# Steps at an Interface: Designing a Minibinder for Immunity Protein 10

The target is immunity protein 10 from Streptomyces, shown here as a sequence that may be only one domain of it.

Target sequence: MELIIHEINQDEEYKTYTLALFTSWGDDVKGFEFQRSLRGPDDRRAPRPPFDSYCVVNEGHNTSFGGVTNVASQDGVLKIEFSEKAQEELGLPTSDVSLVLNLSSDDIEKVKAGLAHVFSYGPDGALPRIIGLSVDN

Starting binder sequence: VKRELEELFEDLKELDDRFIEYVLEKEDSDDDDAYVLRVVVDLDPDEDLEKIEEKIEELLDKNGFEVDDSALAISNRGGKIYFIFQALVKKK

Computed backbone of the complex, before any changes:
Amino acid sequence: MELIIHEINQDEEYKTYTLALFTSWGDDVKGFEFQRSLRGPDDRRAPRPPFDSYCVVNEGHNTSFGGVTNVASQDGVLKIEFSEKAQEELGLPTSDVSLVLNLSSDDIEKVKAGLAHVFSYGPDGALPRIIGLSVDN
Amino acid sequence: VKRELEELFEDLKELDDRFIEYVLEKEDSDDDDAYVLRVVVDLDPDEDLEKIEEKIEELLDKNGFEVDDSALAISNRGGKIYFIFQALVKKK
């Protein structure tokens, strides 16, 4: 499955960091929102299992917690591998998704930094294997 | 347990236009009749998110369901905010 990404957005509303990657705006937009909690461990509302990891949301408002197994970024293409369970939860035709980042160099660096931030949140077993998200150049 | 939850959230959708959709998935646990509930809410930008969470939790509690854990996801596309409440739910 391949999407061409034309739009990004970042926000920190409702004590949640969200990085959104979308094909376009309008009624037929496709894409993903990668989220993590900003709540501290002492917060009464802090996430607990099975929700104590990053979350992926798609255009249909489907969600998956801790469902990314691998993330690779190379030459402006972001490859994401989902677990079989996450594939079902998100309604994906395959477990492999390629996001072609048709974005400026600055926006690509924001995507890399945001994904690194999101995919650092969770128990070790929920965190994906990561290649190419270094923003320290 | 599934039918009871379906009736509850079908009724909620009829009474409150903010509740767009719900999904129930059987939890893969042999011990309990537990479900993962997902509720999609069309959130007005000036509404208090914690009040929405409390409303859903209170509705479940009043109808004899236990919420073990819950999580919030938010979708904000083109300025339209959707609140996605996800919870583990079982009959008390």

All structures and binding effects described below are computed predictions; none has been measured.

## 1. Gln86→His

Problem: Throughout, the baseline is the best design so far, which here is the starting binder. Its Gln86, on strand 4, lies against the target's Phe51 and Phe65 and hydrogen-bonds to the target's Thr63. Is binding to the target predicted to be enhanced by the Gln86→His variant?

Solution: Yes, greatly enhanced, according to the prediction, and His86 joins the baseline. It keeps the hydrogen bond to Thr63 and now packs against Thr63 as well as both phenylalanines. A likely reason is that histidine pairs an aromatic ring, suited to Phe51 and Phe65, with the polarity that Thr63 can use.

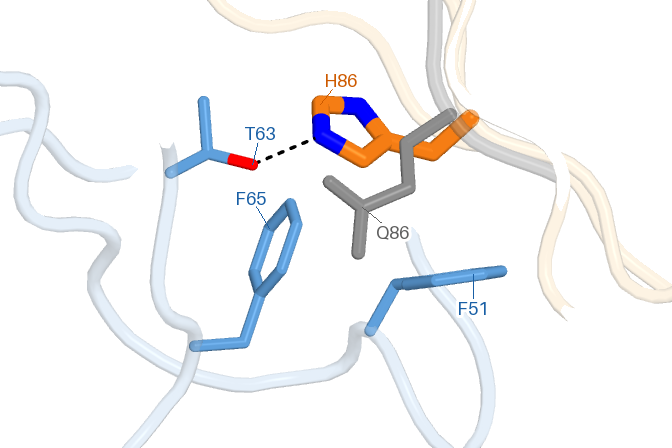
Gln86→His, with the old side chain in gray, the new one in orange and the target's Phe51, Thr63 and Phe65 in blue. Here and below, any dashes link polar atoms that lie close in one sampled model; the text counts only contacts that most of the models share.

## 2. Val36→Ile/Arg77→Ile

Problem: Binder Val36, on strand 2, rests on the target's Phe51. Binder Arg77, in a loop, lies along the target's Glu59 and its side chain hydrogen-bonds to that residue's backbone. Would the binder be expected to bind better or worse after Val36→Ile/Arg77→Ile?

Solution: Better, by the prediction, and both substitutions are carried forward. Ile36 still meets Phe51. Ile77 gives up the hydrogen bond but reaches Val29, Gly31, Phe32, Glu33, Asn58 and Glu59. The wider nonpolar contact at 77 may explain the gain, though the two changes are not separated here.

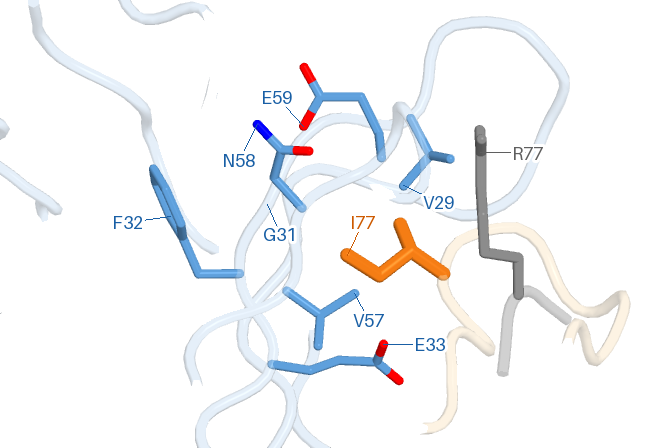
Arg77→Ile beside the target's Val29, Gly31, Phe32, Glu33, Val57, Asn58 and Glu59.

## 3. Gly78→Met

Problem: Next to Ile77 in the loop is binder Gly78, which has no side chain beyond a hydrogen and only grazes the target's Val29. Is the Gly78→Met variant a weaker or stronger predicted partner for the target?

Solution: Apparently neither, so glycine stays in the baseline. Met78 does settle against Val29, a sensible match of nonpolar groups. One added contact at this spot seems too little to shift the prediction.

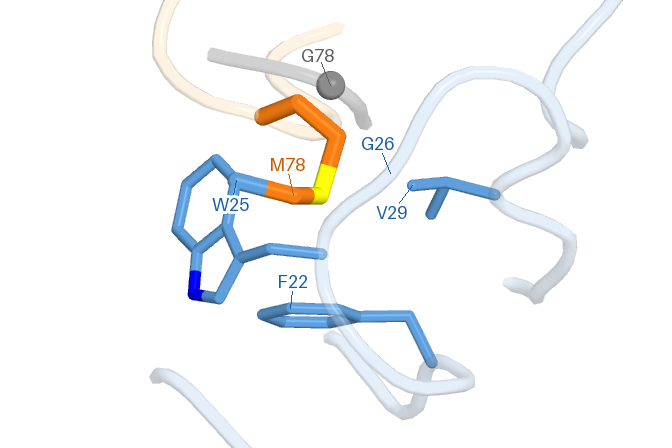
Gly78→Met near the target's Phe22, Trp25, Gly26 and Val29.

## 4. Ala71→Glu

Problem: Binder Ala71, on strand 3, is a small residue set against the target's Phe51 and Phe65. Could I trouble you to assess whether Ala71→Glu turns this into a better or a worse binder, as predicted?

Solution: Neither; its predicted binding stays comparable, and alanine is kept. Glu71 still touches both phenylalanines and also reaches the target's Pro47. Perhaps that extra reach offsets the awkwardness of placing a charge beside aromatic rings.

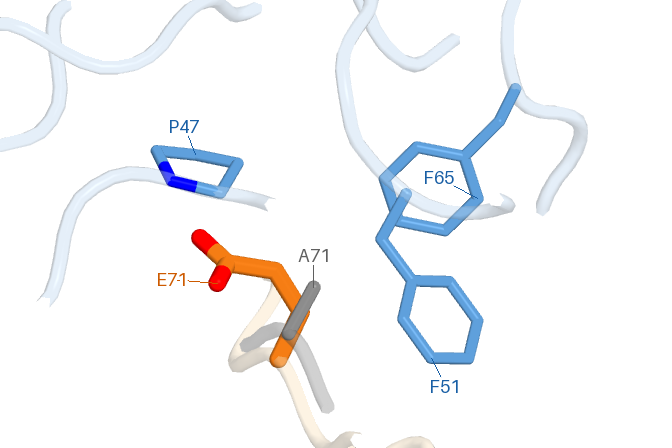
Ala71→Glu beside the target's Pro47, Phe51 and Phe65.

## 5. Glu57→Gln/His86→Phe

Problem: Binder Glu57, on helix 2, forms a salt bridge with the target's Arg45. His86 has the ring contacts and the Thr63 hydrogen bond described in the first step. Had the designers chosen Glu57→Gln/His86→Phe, would the binder be predicted to hold the target more firmly?

Solution: No, far less firmly, so the baseline is unchanged. Gln57 has no steady contact with the target. Phe86 still packs against Phe51, Thr63 and Phe65, but the hydrogen bond to Thr63 is gone. Losing charge at one site and polarity at the other may both matter; this step alone cannot divide the blame.

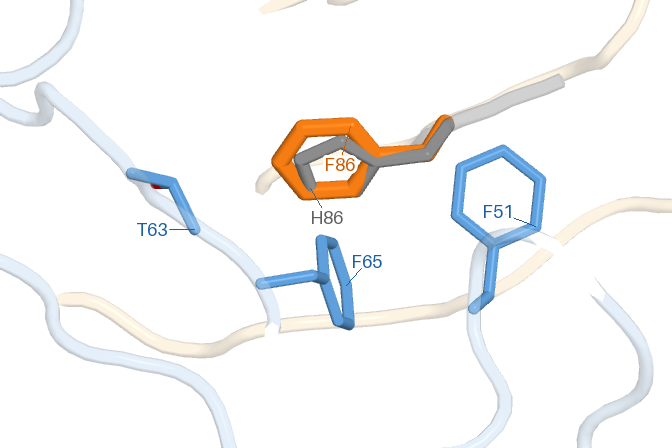
His86→Phe beside the target's Phe51, Thr63 and Phe65.

## 6. Tyr82→His/His86→Leu

Problem: Binder Tyr82, on strand 4, stacks up against the target's His61, while His86 remains the link to Thr63. Is binding to the target predicted to be enhanced by the Tyr82→His/His86→Leu variant?

Solution: No, diminished in the prediction, and neither substitution is kept. His82 still meets His61. Leu86 touches Phe51 and Phe65 but loses both its packing and its hydrogen bond with Thr63. Leucine offers neither a ring nor a polar group, which plausibly hurts, although the change at 82 may contribute.

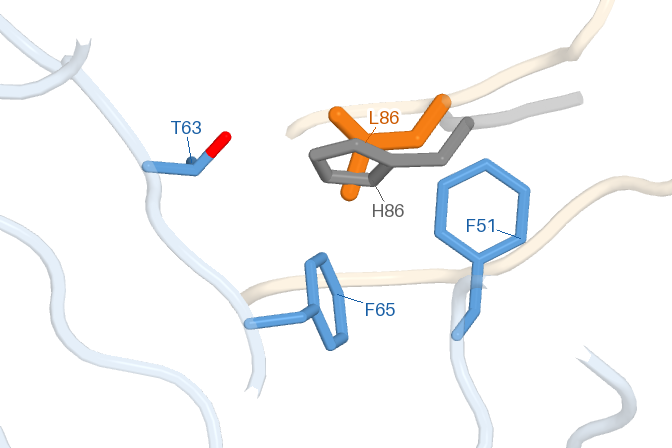
His86→Leu beside the target's Phe51, Thr63 and Phe65.

## 7. Glu57→Gln/Phe85→Ile

Problem: Binder Glu57 again starts with its salt bridge to the target's Arg45. Phe85, on strand 4, has no steady contact with the target. Would the binder be expected to bind better or worse after Glu57→Gln/Phe85→Ile?

Solution: Neither; predicted binding should be similar, and the baseline stands. Gln57 loses the salt bridge, and Ile85 is as detached from the target as Phe85 was. Since Glu57→Gln is tolerated here, the large loss in step 5 more likely comes from phenylalanine at 86.

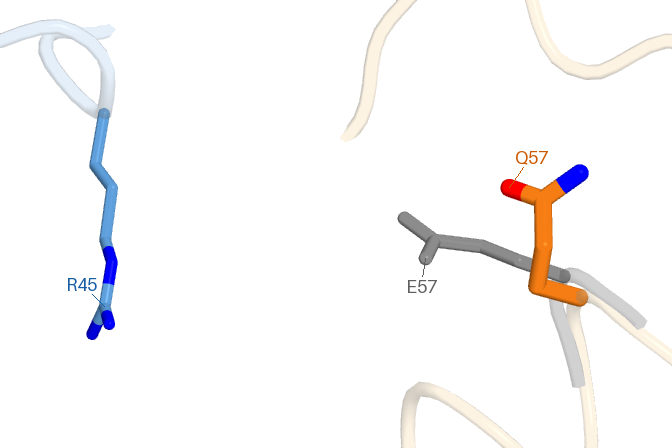
Glu57→Gln near the target's Arg45.

## 8. Arg38→Phe/Ile84→Val

Problem: Binder Arg38, on strand 2, hydrogen-bonds to the target's Thr63. Ile84, on strand 4, sits against the target's His61 and Thr63. Is the Arg38→Phe/Ile84→Val variant a weaker or stronger predicted partner for the target?

Solution: Much weaker, it appears, and the baseline keeps both residues. The model no longer places the complex reliably, so new contacts cannot be read. Replacing a charged, polar side chain with a greasy ring is the more drastic of the two changes, but the pair was not tested apart.

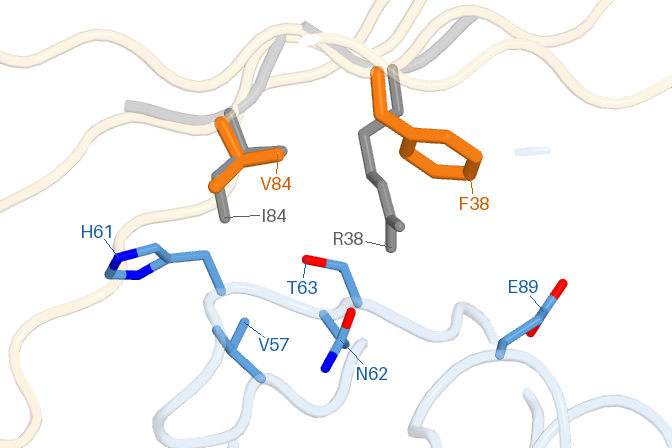
Arg38→Phe/Ile84→Val near the target's Val57, His61, Asn62, Thr63 and Glu89.

## 9. Ile74→Val

Problem: Binder Ile74, on strand 3, packs against the target's Tyr14 and Thr16, and its backbone hydrogen-bonds to Gln35. Could I trouble you to assess whether Ile74→Val turns this into a better or a worse binder, as predicted?

Solution: Neither; it stays comparable in the prediction, and isoleucine remains. Val74 keeps Tyr14 and the backbone bond to Gln35 but no longer reaches Thr16. Valine is slightly smaller yet equally nonpolar, which probably explains why so little changes.

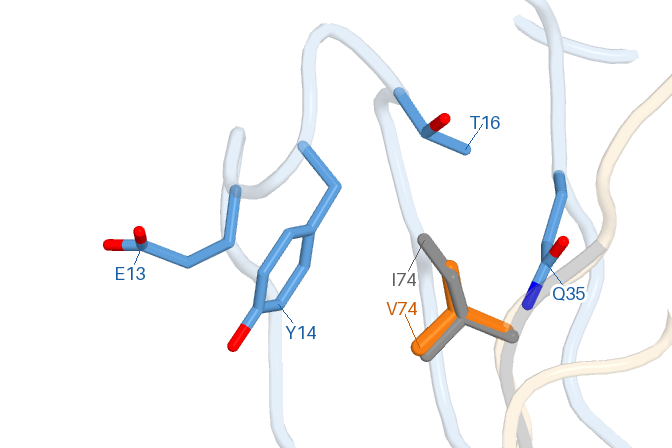
Ile74→Val beside the target's Glu13, Tyr14, Thr16 and Gln35.

## 10. Ile77→Trp/His86→Phe

Problem: Binder Ile77 now covers the target's Val29, Gly31, Phe32, Glu33, Asn58 and Glu59, and His86 holds its place by Thr63. Had the designers chosen Ile77→Trp/His86→Phe, would the binder be predicted to hold the target more firmly?

Solution: No, far less firmly, and both substitutions are dropped. Trp77 gains Phe22 but loses Phe32, while Phe86 keeps its packing without the hydrogen bond. As in step 5, phenylalanine at 86 accompanies a large loss, so the missing polar group is a reasonable suspect. Tryptophan's own effect stays unknown.

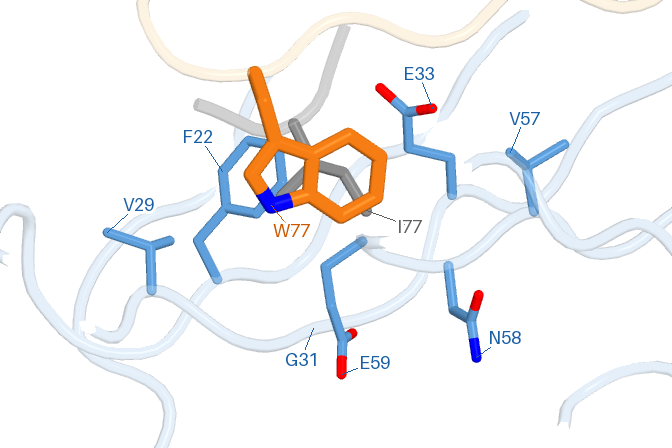
Ile77→Trp beside the target's Phe22, Val29, Gly31, Glu33, Val57, Asn58 and Glu59.

## 11. Asp69→Ala/Ile84→Leu

Problem: Binder Asp69, on strand 3, forms a salt bridge with the target's Arg48 and lies against Pro49 and Phe51. Ile84 touches His61 and Thr63. Is binding to the target predicted to be enhanced by the Asp69→Ala/Ile84→Leu variant?

Solution: Yes, enhanced, by the prediction, and both substitutions enter the baseline. Ala69 still meets Arg48 and Phe51, without the salt bridge or Pro49; Leu84 keeps His61 but not Thr63. The contacts become fewer, so they do not explain the gain, and neither change can claim it alone.

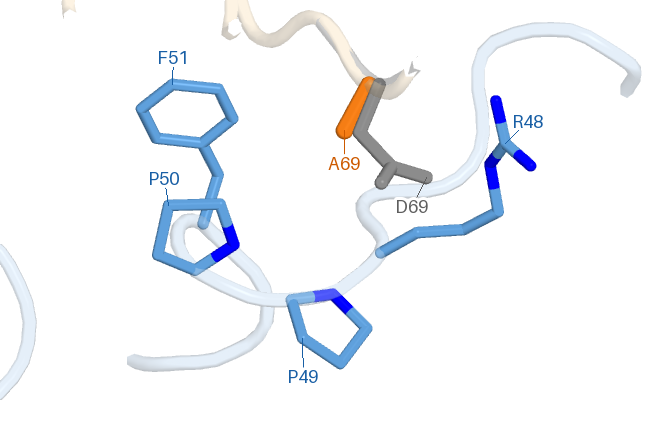
Asp69→Ala beside the target's Arg48, Pro49, Pro50 and Phe51.

## 12. Glu53→Gln/Gly78→Met

Problem: Binder Glu53, on helix 2, packs against the target's Arg45 and forms a salt bridge with it. Gly78 still hardly meets the target, brushing Trp25 and Val29. Would the binder be expected to bind better or worse after Glu53→Gln/Gly78→Met?

Solution: Neither; predicted binding should be similar, so the baseline holds. Gln53 keeps the packing but loses the salt bridge, while the binder's Glu50 gains one with Arg45. Met78 reaches Val29, just as Ile77 lets go of it. These exchanges may roughly cancel.

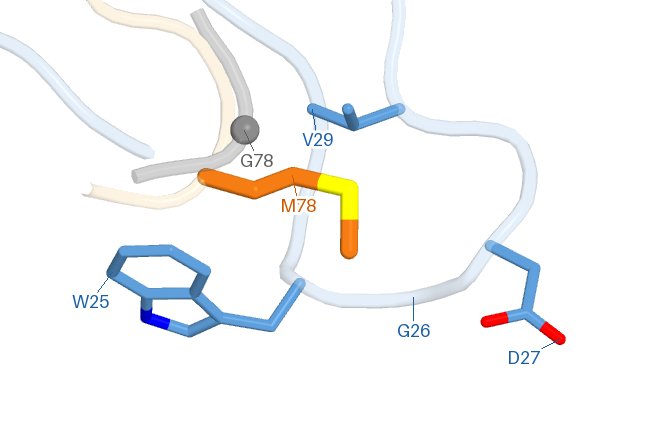
Gly78→Met near the target's Trp25, Gly26, Asp27 and Val29.

## 13. Glu53→Gln

Problem: Binder Glu53 is back in place, paired with the target's Arg45, and this time it changes alone. Is the Glu53→Gln variant a weaker or stronger predicted partner for the target?

Solution: Apparently neither, and glutamate is retained. Gln53 still packs against Arg45, and Glu50 again supplies a salt bridge to it. With several acids nearby, a neighbor can probably cover for one lost charge.

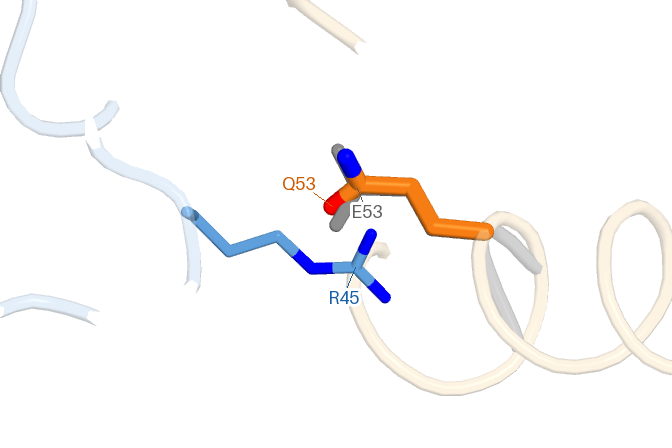
Glu53→Gln beside the target's Arg45.

## 14. Glu53→Gln/Ile74→Pro

Problem: The same helix substitution now comes with one at binder Ile74, the strand 3 residue that meets the target's Tyr14 and Thr16 and bonds through its backbone to Gln35. Could I trouble you to assess whether Glu53→Gln/Ile74→Pro turns this into a better or a worse binder, as predicted?

Solution: A worse binder, by the prediction, and neither is adopted. Because Glu53→Gln alone changes little, proline at 74 is the likelier cause. Yet Pro74 keeps all of its predecessor's listed contacts. Nearby, Ala71 loses Phe65 and Ile77 loses Gly31, but the contacts give no full explanation.

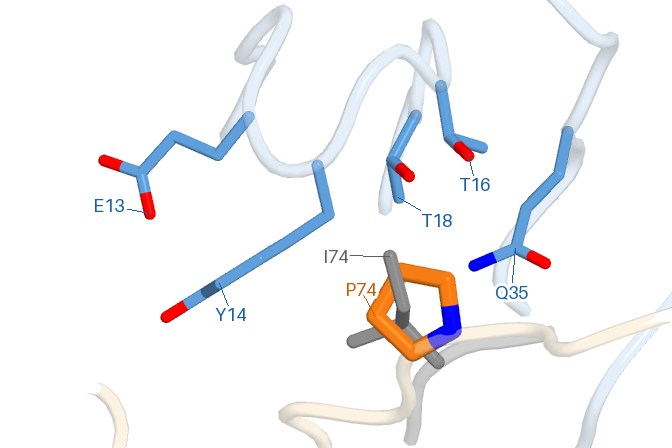
Ile74→Pro beside the target's Glu13, Tyr14, Thr16, Thr18 and Gln35.

## 15. Glu53→Gln/Asn76→Lys

Problem: Binder Asn76, in the loop after strand 3, hydrogen-bonds through its backbone to the target's Glu33. Glu53 starts from its usual pairing with Arg45. Had the designers chosen Glu53→Gln/Asn76→Lys, would the binder be predicted to hold the target more firmly?

Solution: No, about as firmly as before, and the baseline is untouched. Lys76 keeps the backbone bond and adds salt bridges to the target's Asp11 and Glu13. The charges match well, but such pairs can gain little overall when both partners must give up water.

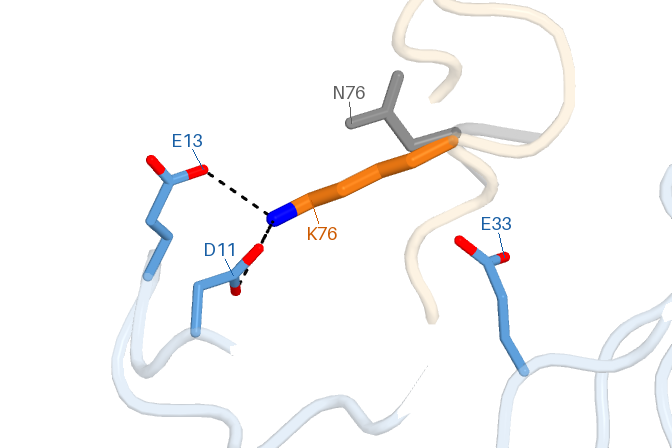
Asn76→Lys beside the target's Asp11, Glu13 and Glu33.

## 16. Leu72→Ile

Problem: Binder Leu72, on strand 3, comes only marginally within reach of the target's Tyr14. Is binding to the target predicted to be enhanced by the Leu72→Ile variant?

Solution: No, essentially unaltered in the prediction, and leucine stays. Ile72 has no steady contact with the target. Swapping one nonpolar side chain for another of the same size, at the edge of the interface, plausibly matters little.

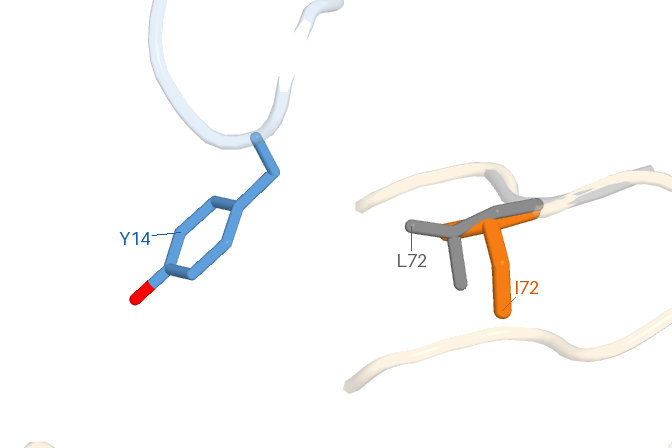
Leu72→Ile near the target's Tyr14.

## 17. Glu54→Asp

Problem: Binder Glu54, on helix 2, forms a salt bridge with the target's Arg44. Would the binder be expected to bind better or worse after Glu54→Asp?

Solution: Neither; predicted binding should be similar, and glutamate is kept. Asp54 forms salt bridges with both Arg44 and Arg45. The negative charge survives the shortening, which may be what counts here.

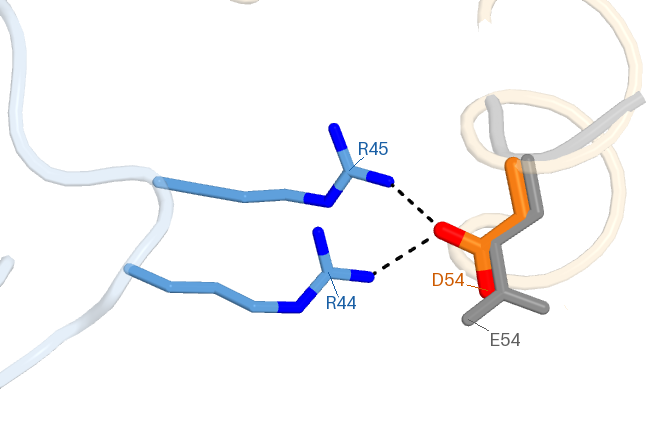
Glu54→Asp beside the target's Arg44 and Arg45.

## The final design

The best design is the baseline left by step 11. It carries Val36→Ile, Asp69→Ala, Arg77→Ile, Ile84→Leu and Gln86→His, and is predicted to bind far better than the starting binder.

Final binder sequence: VKRELEELFEDLKELDDRFIEYVLEKEDSDDDDAYILRVVVDLDPDEDLEKIEEKIEELLDKNGFEVDASALAISNIGGKIYFLFHALVKKK

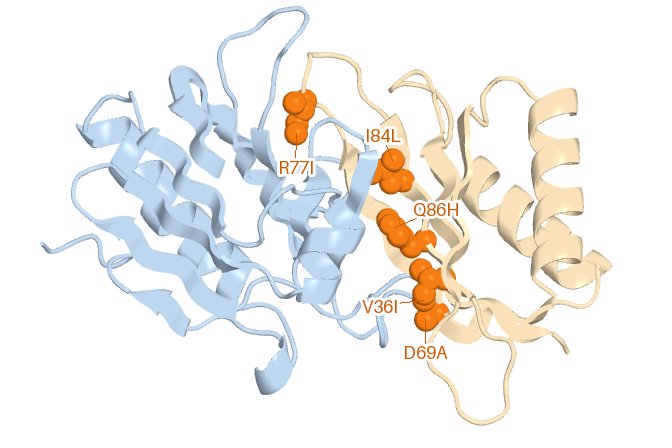
The whole final complex, with the target in pale blue, the binder in pale orange and the side chains that differ from the start as orange spheres.

## What this target wants from a binder

The clearest lesson is at binder position 86, facing the target's Phe51, Thr63 and Phe65. The predictions favor histidine, which is both aromatic and polar. Glutamine lacks the ring, phenylalanine the hydrogen bond, and leucine both; each fares worse, though the last two were tried only alongside other changes.

At 77, a compact nonpolar side chain appears to suit the surface from Val29 to Glu59. Isoleucine arrived with Val36→Ile, so its share of the gain is uncertain, as is tryptophan's share of a loss. At 74, isoleucine and valine serve about equally beside Tyr14, while proline is best avoided.

Facing Arg44 and Arg45, the predictions favor a cluster of acids on helix 2, at 50, 53, 54 and 57. No single member tested looks essential, so one may be neutralized at little predicted cost. Alanine at 69 and leucine at 84 are favored as a pair, and phenylalanine at 38 with valine at 84 is a pair to avoid.

Finally, new contacts are not gains in themselves: methionine at 78, glutamate at 71 and lysine at 76 all add some without improving the prediction.